The starting design was an antibody Fv modelled against a bacterial lactoylglutathione lyase-like lyase.

Target sequence: MLDHAILTVSNIEVSVAFYEAALKPLSIKFLAPYKGSDGHPDLWGFGTGKNIFFWLKHGKPHPEAIHLGFVAESNDVVDAFYKASIAAGAKENISPRARIEYYPGYYAADVFDPDGYSFEAVHKN

Starting design: VH: EVQLVQSGAEVKKPGASVKVSCKASGYTLIDNAMHWVRQAPGQGLEWIGGINLERDSIFYRRKFQGRVTMTADTSTSTVYMELSSLRSEDTAVYYCAREMDDSYWVLEYWGQGTLVTVSS VL: DVQVTQSPSSLSASVGDRVTITCRSSQSILFSTAYDRLSWYLHKPGKAPQLLIYEASTRASGVPDRFSGSGSGTDFTLTISSLQPEDFATYYCQQFYLDTSTFGQGTKVEIK

Backbone model:
């Protein structure tokens, strides 16, 4: 099981605001900072309750290097994710639809964040 | 049953340091971050900083950076706040406060307060 | 740092009155205020502060339902629907933003 991911973003304040809005339909929110020391970077943590699994780090983005998919509890949540992401300023990629090219019951939407990282919400029926 | 019991009142001269303790019971110290908040006479509450032992992370309000140190001793379930280079405006009641179980940075349980008086 | 301003600084009220206190943050998180990180505390002289509301509108355990919180973004309100004798105190809002927590200057609710 993946414990966490760290994404390098060019502007922490912009990306925290963006992901908080975009991930709200998934019940994922900014929870806490992590203060780095002795050469370790500061991190900005997203998750549910006190479980933090998605971190932001300040630095040079590498949008070609990673794609993240977030679990959605229903197709309606996928739809809400896409709407919230676009309202938060995401660039369109793939609007909500069935992705039968992966397998029957795969329903997802895909957007680009402020640094060009692609990410999606997916529900598996 | 969560209790936070702080050390007693202190009188200090300008330029000295003070170290206030906060002994926690009713939970495991590492499970919840501890924050420090003060109230100067006639003033409101002021957040100083916090220590999160689980994540090995300490945050200080920028105003106090360089003068405050927060530490913990898990064997005695005690958190400490040390404030150095004291000035008369540091006269205040100092509170420790524990985060709630389900939300970061929400201060659910509070110590009784420690009066620190800085006078020449 | 985020600045948080409460209004009014003080008010006088009678038992049974509806009381409204506002809190305004200098920092707007447009499109990201979905989980407003604002809490309300009650503080009486000689006692420790007491948590009332967190995440703008969620009542803490054991807090009477006459206390309610509302608002989002930069503007937040604490409402006491019917003031009780034990509610005469100073009230503080607290906002957490990024890596800093800031309290408002306080609103003293006094008996009329």
């Amino acid at each position: 099981m993946l414990d966490h991911a760290i994404l390098t973003v060019s502007n922490i304040e912009v990306s925290v605001a963006f992901y908080e809005a975009a991930l709200k339909p998934l019940s994922i929110k900014f929870l806490a900072p992590y203060k780095g020391s002795d050469g370790h970077p500061d991190l900005w943590g997203f998750g549910t309750g006190k479980n933090i699994f998605f971190w932001l780090k300040h630095g040079k983005p590498h949008p070609e290097a990673i794609h993240l998919g977030f679990v959605a509890e229903s197709n309606d949540v996928v739809d809400a994710f896409y709407k919230a992401s676009i309202a938060a300023g995401a660039k369109e990629n793939i609007s909500p639809r069935a992705r039968i090219e992966y397998y029957p019951g795969y329903y997802a939407a895909d957007v680009f964040d402020p640094d060009g990282y692609s990410f999606e919400a997916v529900h598996k029926n | 049953e969560v209790q936070l019991v702080q050390s007693g009142a202190e009188v200090k001269k300008p330029g000295a340091s003070v170290k206030v303790s906060c002994k926690a019971s009713g939970y495991t110290l590492i499970d919840n971050a501890m924050h420090w908040v003060r109230q100067a006479p006639g003033q409101g509450l002021e957040w100083i900083g916090g220590i999160n032992l689980e994540r090995d992370s300490i945050f200080y309000r920028r105003k106090f950076q360089g003068r405050v140190t927060m530490t913990a001793d898990t064997s005695t379930s005690t958190v400490y706040m040390e404030l150095s280079s004291l000035r008369s405006e540091d006269t205040a009641v100092y509170y420790c406060a524990r985060e709630m179980d389900d939300s970061y940075w929400v201060l659910e349980y509070w110590g009784q307060g420690t009066l620190v008086t800085v006078s020449s | 740092d985020v600045q948080v301003t409460q209004s009014p600084s003080s008010l006088s009220a009678s038992v049974g009155d509806r009381v409204t206190i506002t809190c305004r943050s200098s920092q707007s998180i447009l499109f990201s205020t979905a989980y407003d990180r604002l809490s309300w505390y009650l503080h009486k002289p000689g006692k420790a502060p007491q948590l009332l509301i967190y995440e703008a509108s969620t009542r803490a355990s054991g807090v009477p339902d006459r206390f309610s919180g509302s608002g989002s973004g930069t503007d937040f309100t604490l409402t006491i629907s019917s003031l009780q004798p034990e509610d005469f105190a100073t009230y503080y809002c607290q906002q957490f933003y990024l890596d800093t927590s800031t309290f408002g200057q306080g609103t003293k609710v006094e008996i009329k």

Binder residues carry H: (heavy chain) or L: (light chain), target residues have no prefix, and numbering is sequential along each chain. All structures and outcomes were computed by a prediction model, and none was measured.

The Fv sat across the target strand running from K29 to Y34. CDR-H2 covered P33 to K35, while CDR-H3 lay against L31 to P33 and held the loop residue K50. The light chain reached from the strand to the helical surface between E13 and K24.

## Mutant 1: H:S103K

H:S103, a CDR-H3 serine that only grazed K50, became lysine. Predicted binding was sharply reduced, and the start remained the reference. No reliable pose emerged. A long, positive side chain may have been both crowded and repelled beside K50.

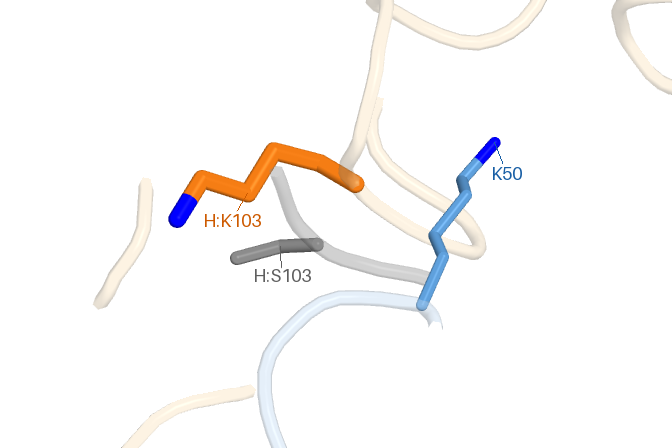
H:S103K is shown near K50, with the old side chain gray, the new one orange and the target residue blue. The close-ups each come from a single predicted structure, whose polar contacts are dashed; the text follows the consensus of the predictions, so the two can differ.

## Mutant 2: H:F59D, H:M100Q, H:D101E, L:S32W

Before these substitutions, H:F59 rested on P33, Y34 and K35, and the H:M100 backbone hydrogen-bonded to K50. H:D101 brushed K50, and L:S32 had no steady partner. The mutant came out far behind in the prediction and could not be placed with confidence. Putting a charge where a ring had packed was a plausible cost, though no single change could be blamed.

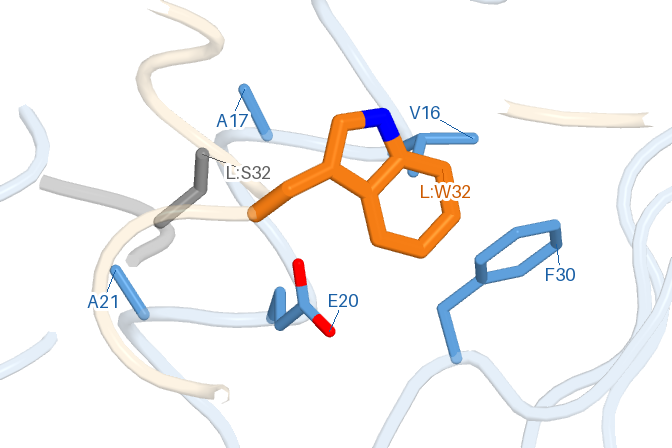
L:S32W is laid onto the reference pose beside V16, A17, E20, A21 and F30.

## Mutant 3: H:F59L

Leucine replaced the CDR-H2 phenylalanine lying across P33, Y34 and K35. Predicted binding was essentially unchanged, and the reference was kept. Leucine still met P33 and K35 but lost Y34, while H:W105 gained a hydrogen bond to the L31 backbone. A nonpolar side chain seemed sufficient here, even without a ring.

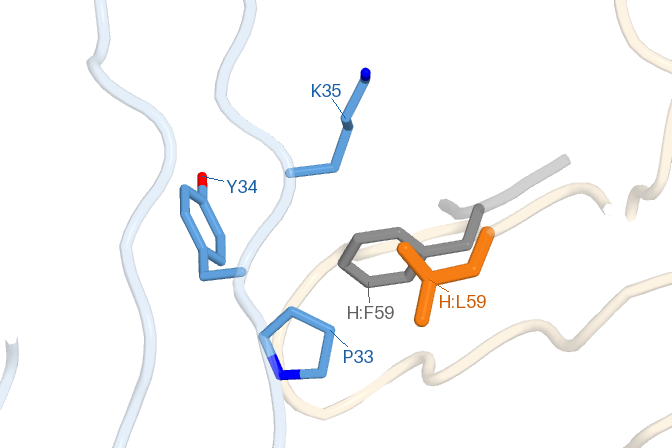
H:F59L is shown with P33, Y34 and K35.

## Mutant 4: H:S57A, H:S103V, L:S32V, L:A34D

H:S57 had hydrogen-bonded to the K35 backbone. H:S103 had skimmed K50, L:A34 had skimmed E20 and K24, and L:S32 had made no lasting contact. This set scored far below the reference, with no dependable pose. Possible causes, left unseparated, included the lost H:S57 hydroxyl, branching at H:103 and an acid placed near E20.

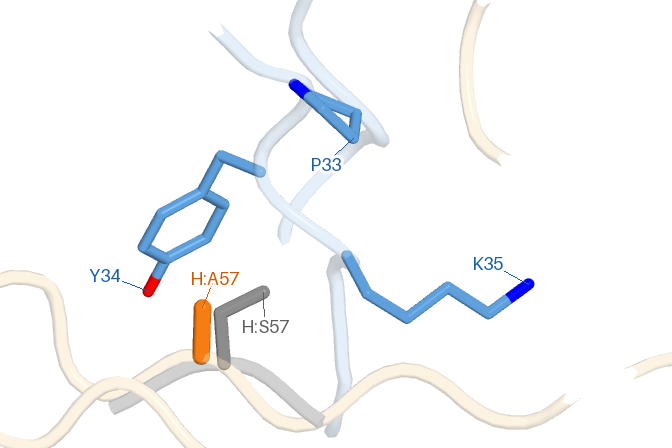
H:S57A is shown with P33, Y34 and K35.

## Mutant 5: L:L98V

In CDR-L3, the leucine resting against helix residue V16 was shortened to valine. By the model, this mutant was much less likely to bind. It gave no trustworthy pose to inspect, but valine, which branches close to the backbone, may have lacked the reach to meet V16.

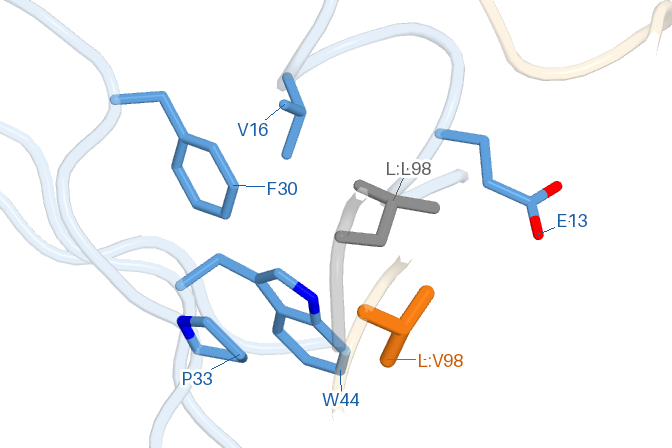
L:L98V appears among E13, V16, F30, P33 and W44.

## Mutant 6: L:Y35N

Asparagine replaced a CDR-L1 tyrosine that leaned on K24 and K29 and hydrogen-bonded to the K24 backbone. Predicted binding was greatly improved, and this mutant became the reference.

L:N35 touched and hydrogen-bonded to E20 instead. Nearby, L:A34 settled against A21, L:D36 formed a salt bridge with K29, and L:R37 traded its E20 salt bridge for a hydrogen bond to the L31 backbone. Removing the bulky ring probably let the whole loop seat better.

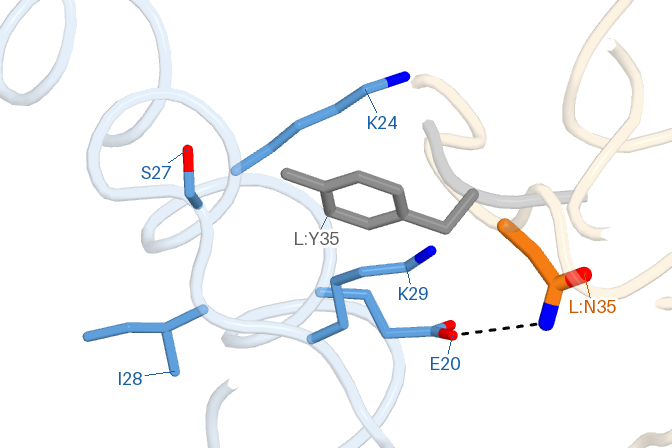
L:Y35N is shown with E20, K24, S27, I28 and K29.

## Mutant 7: L:L98Y

L:L98, now touching both E13 and V16, became tyrosine. The substitution was expected to hurt and was dropped. Tyrosine reached I12, E13 and W44 but left V16, and L:F96 lost contact with A32. Taken with the valine result, this suggested a site fitted to leucine's size and shape.

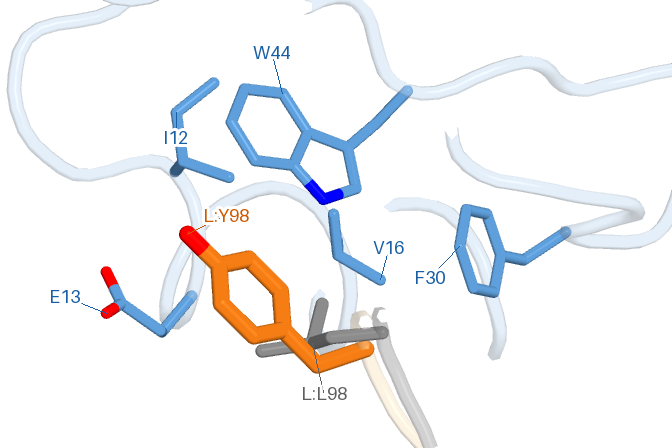
L:L98Y appears among I12, E13, V16, F30 and W44.

## Mutant 8: L:F31G

Glycine replaced a CDR-L1 phenylalanine that had no consistent contact with the target. The mutant came out ahead in the prediction and became the reference, retaining L:Y35N. Glycine made no steady contact either, so the contacts did not explain the gain. Less bulk or more backbone freedom may have eased the loop's fit.

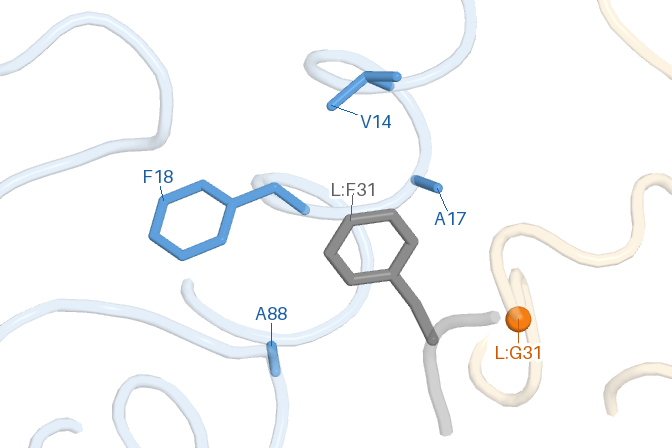
L:F31G is shown with V14, A17, F18 and A88.

## Mutant 9: H:S103L

The serine at the edge of K50 was changed to leucine. This scored far below the reference. Leucine itself still hardly met K50, but the H:F59 contact with Y34, the L:A34 contact with E20 and the L:R37 bond to L31 disappeared. New salt bridges, from L:R37 to E20 and L:D99 to K35, did not compensate. Since leucine and lysine both fared badly, size seemed a likelier problem than charge alone.

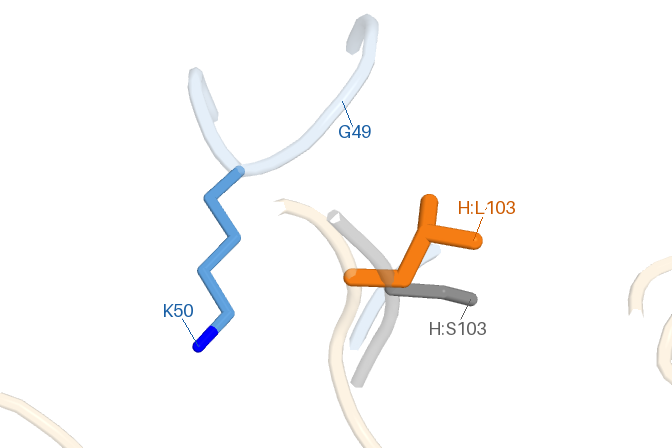
H:S103L is shown beside G49 and K50.

## Mutant 10: H:M100T

Threonine replaced the CDR-H3 methionine whose backbone hydrogen-bonded to K50. Predicted binding was reduced, so the reference stood. The backbone bond survived and L:D99 gained a salt bridge with K35, but H:F59 lost Y34 and L:R37 lost its bond to L31. The branched side chain may have shifted how the Fv sat.

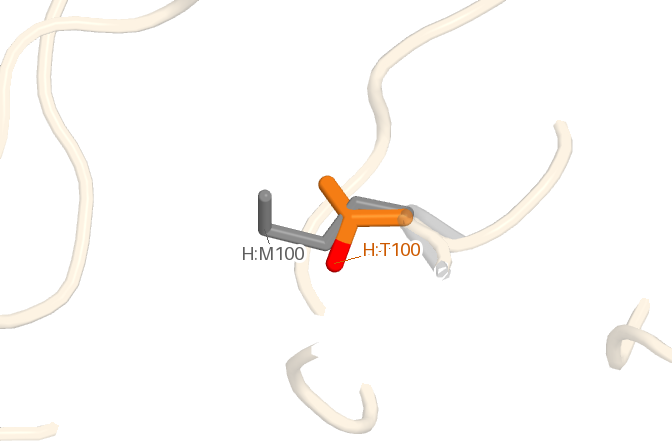
H:M100T is shown with no target residue close enough to draw.

## Mutant 11: H:E99Y

H:E99, the CDR-H3 glutamate paired with K50 in a salt bridge, became tyrosine. The model rated the mutant far less likely to bind and found no convincing pose. A bulky, neutral ring could not supply the countercharge to K50, which probably accounted for the loss.

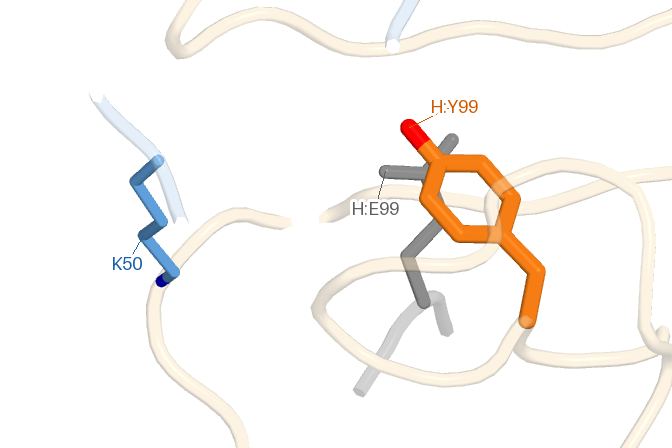
H:E99Y is shown beside K50.

## Mutant 12: H:D101T, H:Y104V, L:N35S, L:L98Y

H:Y104 had lain against L31, A32, K50 and I52 and hydrogen-bonded to the K50 backbone, while L:L98 had met E13 and V16. H:D101 only brushed K50, and L:N35 by now only brushed E20. Predicted binding fell steeply, leaving no reliable pose. Losing the broad tyrosine contact was a likely contributor, though it was not isolated, and L:L98Y had already scored below its reference alone.

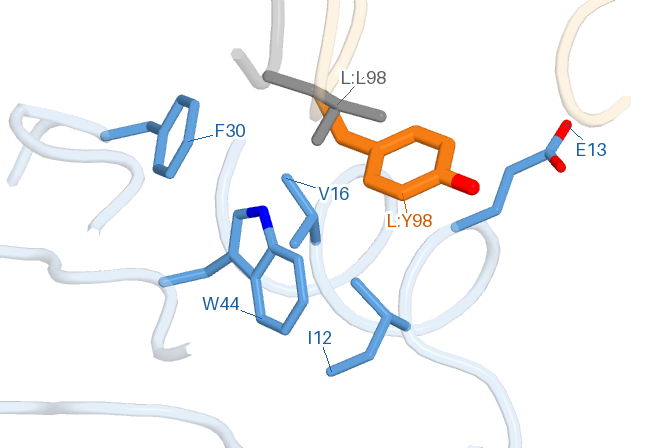
L:L98Y is shown with I12, E13, V16, F30 and W44.

## Mutant 13: H:E99V, L:S32W, L:A34H, L:Y97H

In the reference, H:E99 paired with K50, L:A34 sat against E20 and A21, L:Y97 grazed E13, and L:S32 had no stable contact. The combination finished well behind in the prediction, without a credible pose. As in mutant 11, the acid facing K50 was gone, although larger CDR-L1 side chains might also have crowded the helix.

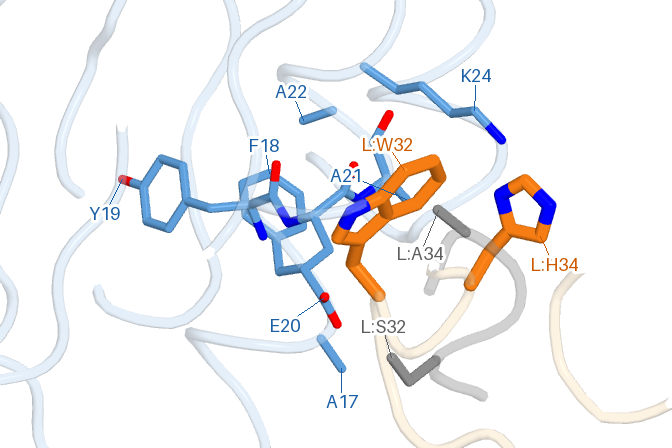
L:S32W and L:A34H are laid onto the reference pose beside A17 through A22 and K24.

## Mutant 14: H:A33G, H:M100T, H:S103A, L:E55Y

H:A33 in CDR-H1 had no steady target contact, H:M100 bonded to K50 through its backbone, and H:S103 skimmed K50. L:E55 in CDR-L2 formed a salt bridge with K29. The mutant scored above the reference and replaced it.

L:Y55 packed against K29, presumably along the lysine's hydrocarbon stem, while contacts at the three heavy-chain positions were unchanged. H:S57 added packing with K35. L:R37 gave up hydrogen bonds to the F30 and L31 backbones, packed against F30 and regained its E20 salt bridge. No substitution could be credited individually. Because H:M100T alone had been unfavorable, the others apparently offset or removed its cost.

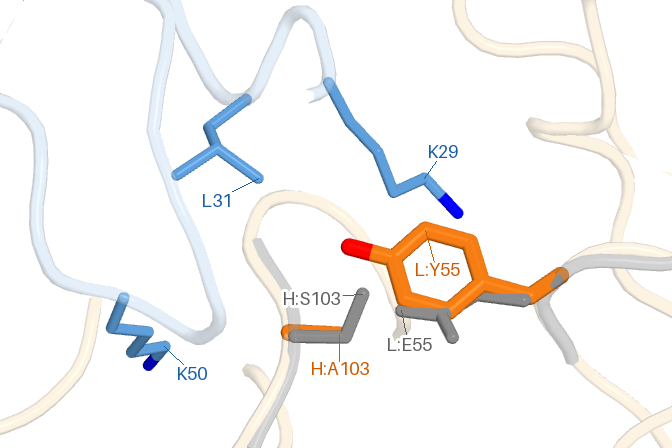
L:E55Y and H:S103A are shown with K29, L31 and K50.

## The top-ranked design

Mutant 14 ranked highest, far ahead of the start in predicted binding, and its interface was modelled with confidence. It carried H:A33G, H:M100T, H:S103A, L:F31G, L:Y35N and L:E55Y.

Final design: VH: EVQLVQSGAEVKKPGASVKVSCKASGYTLIDNGMHWVRQAPGQGLEWIGGINLERDSIFYRRKFQGRVTMTADTSTSTVYMELSSLRSEDTAVYYCARETDDAYWVLEYWGQGTLVTVSS VL: DVQVTQSPSSLSASVGDRVTITCRSSQSILGSTANDRLSWYLHKPGKAPQLLIYYASTRASGVPDRFSGSGSGTDFTLTISSLQPEDFATYYCQQFYLDTSTFGQGTKVEIK

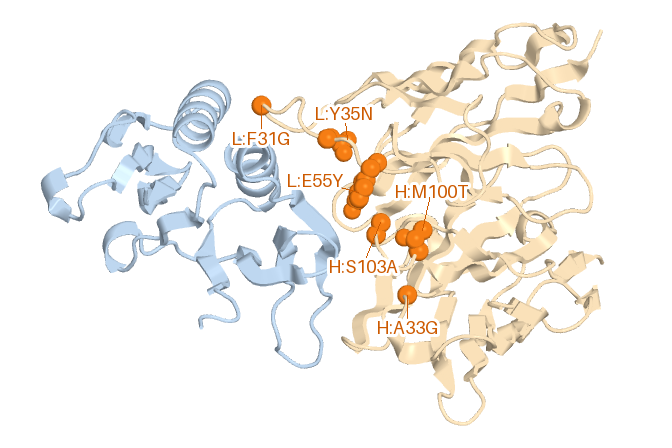
The whole final complex is shown with the target pale blue, the binder pale orange and the side chains that differ from the start as orange spheres.

## What the predictions favored

The predictions favored a binder that covered the target strand with aromatic side chains (H:Y104, H:W105 and L:F96) and matched the surrounding charges: H:E99 with K50, L:D36 with K29 and L:R37 with E20. Of these positions, only H:E99 was tested alone. H:59 accepted phenylalanine or leucine against P33 and K35, whereas L:98 preferred leucine against V16 to either valine or tyrosine.

Along the helix, the model favored a compact CDR-L1, with glycine at L:31 and asparagine at L:35 in place of aromatic rings. Beside K50, it favored a small residue at H:103, serine or, in the final combination, alanine. The clearest changes to avoid were adding bulk at H:103, removing the acid at H:99 and resizing the leucine at L:98.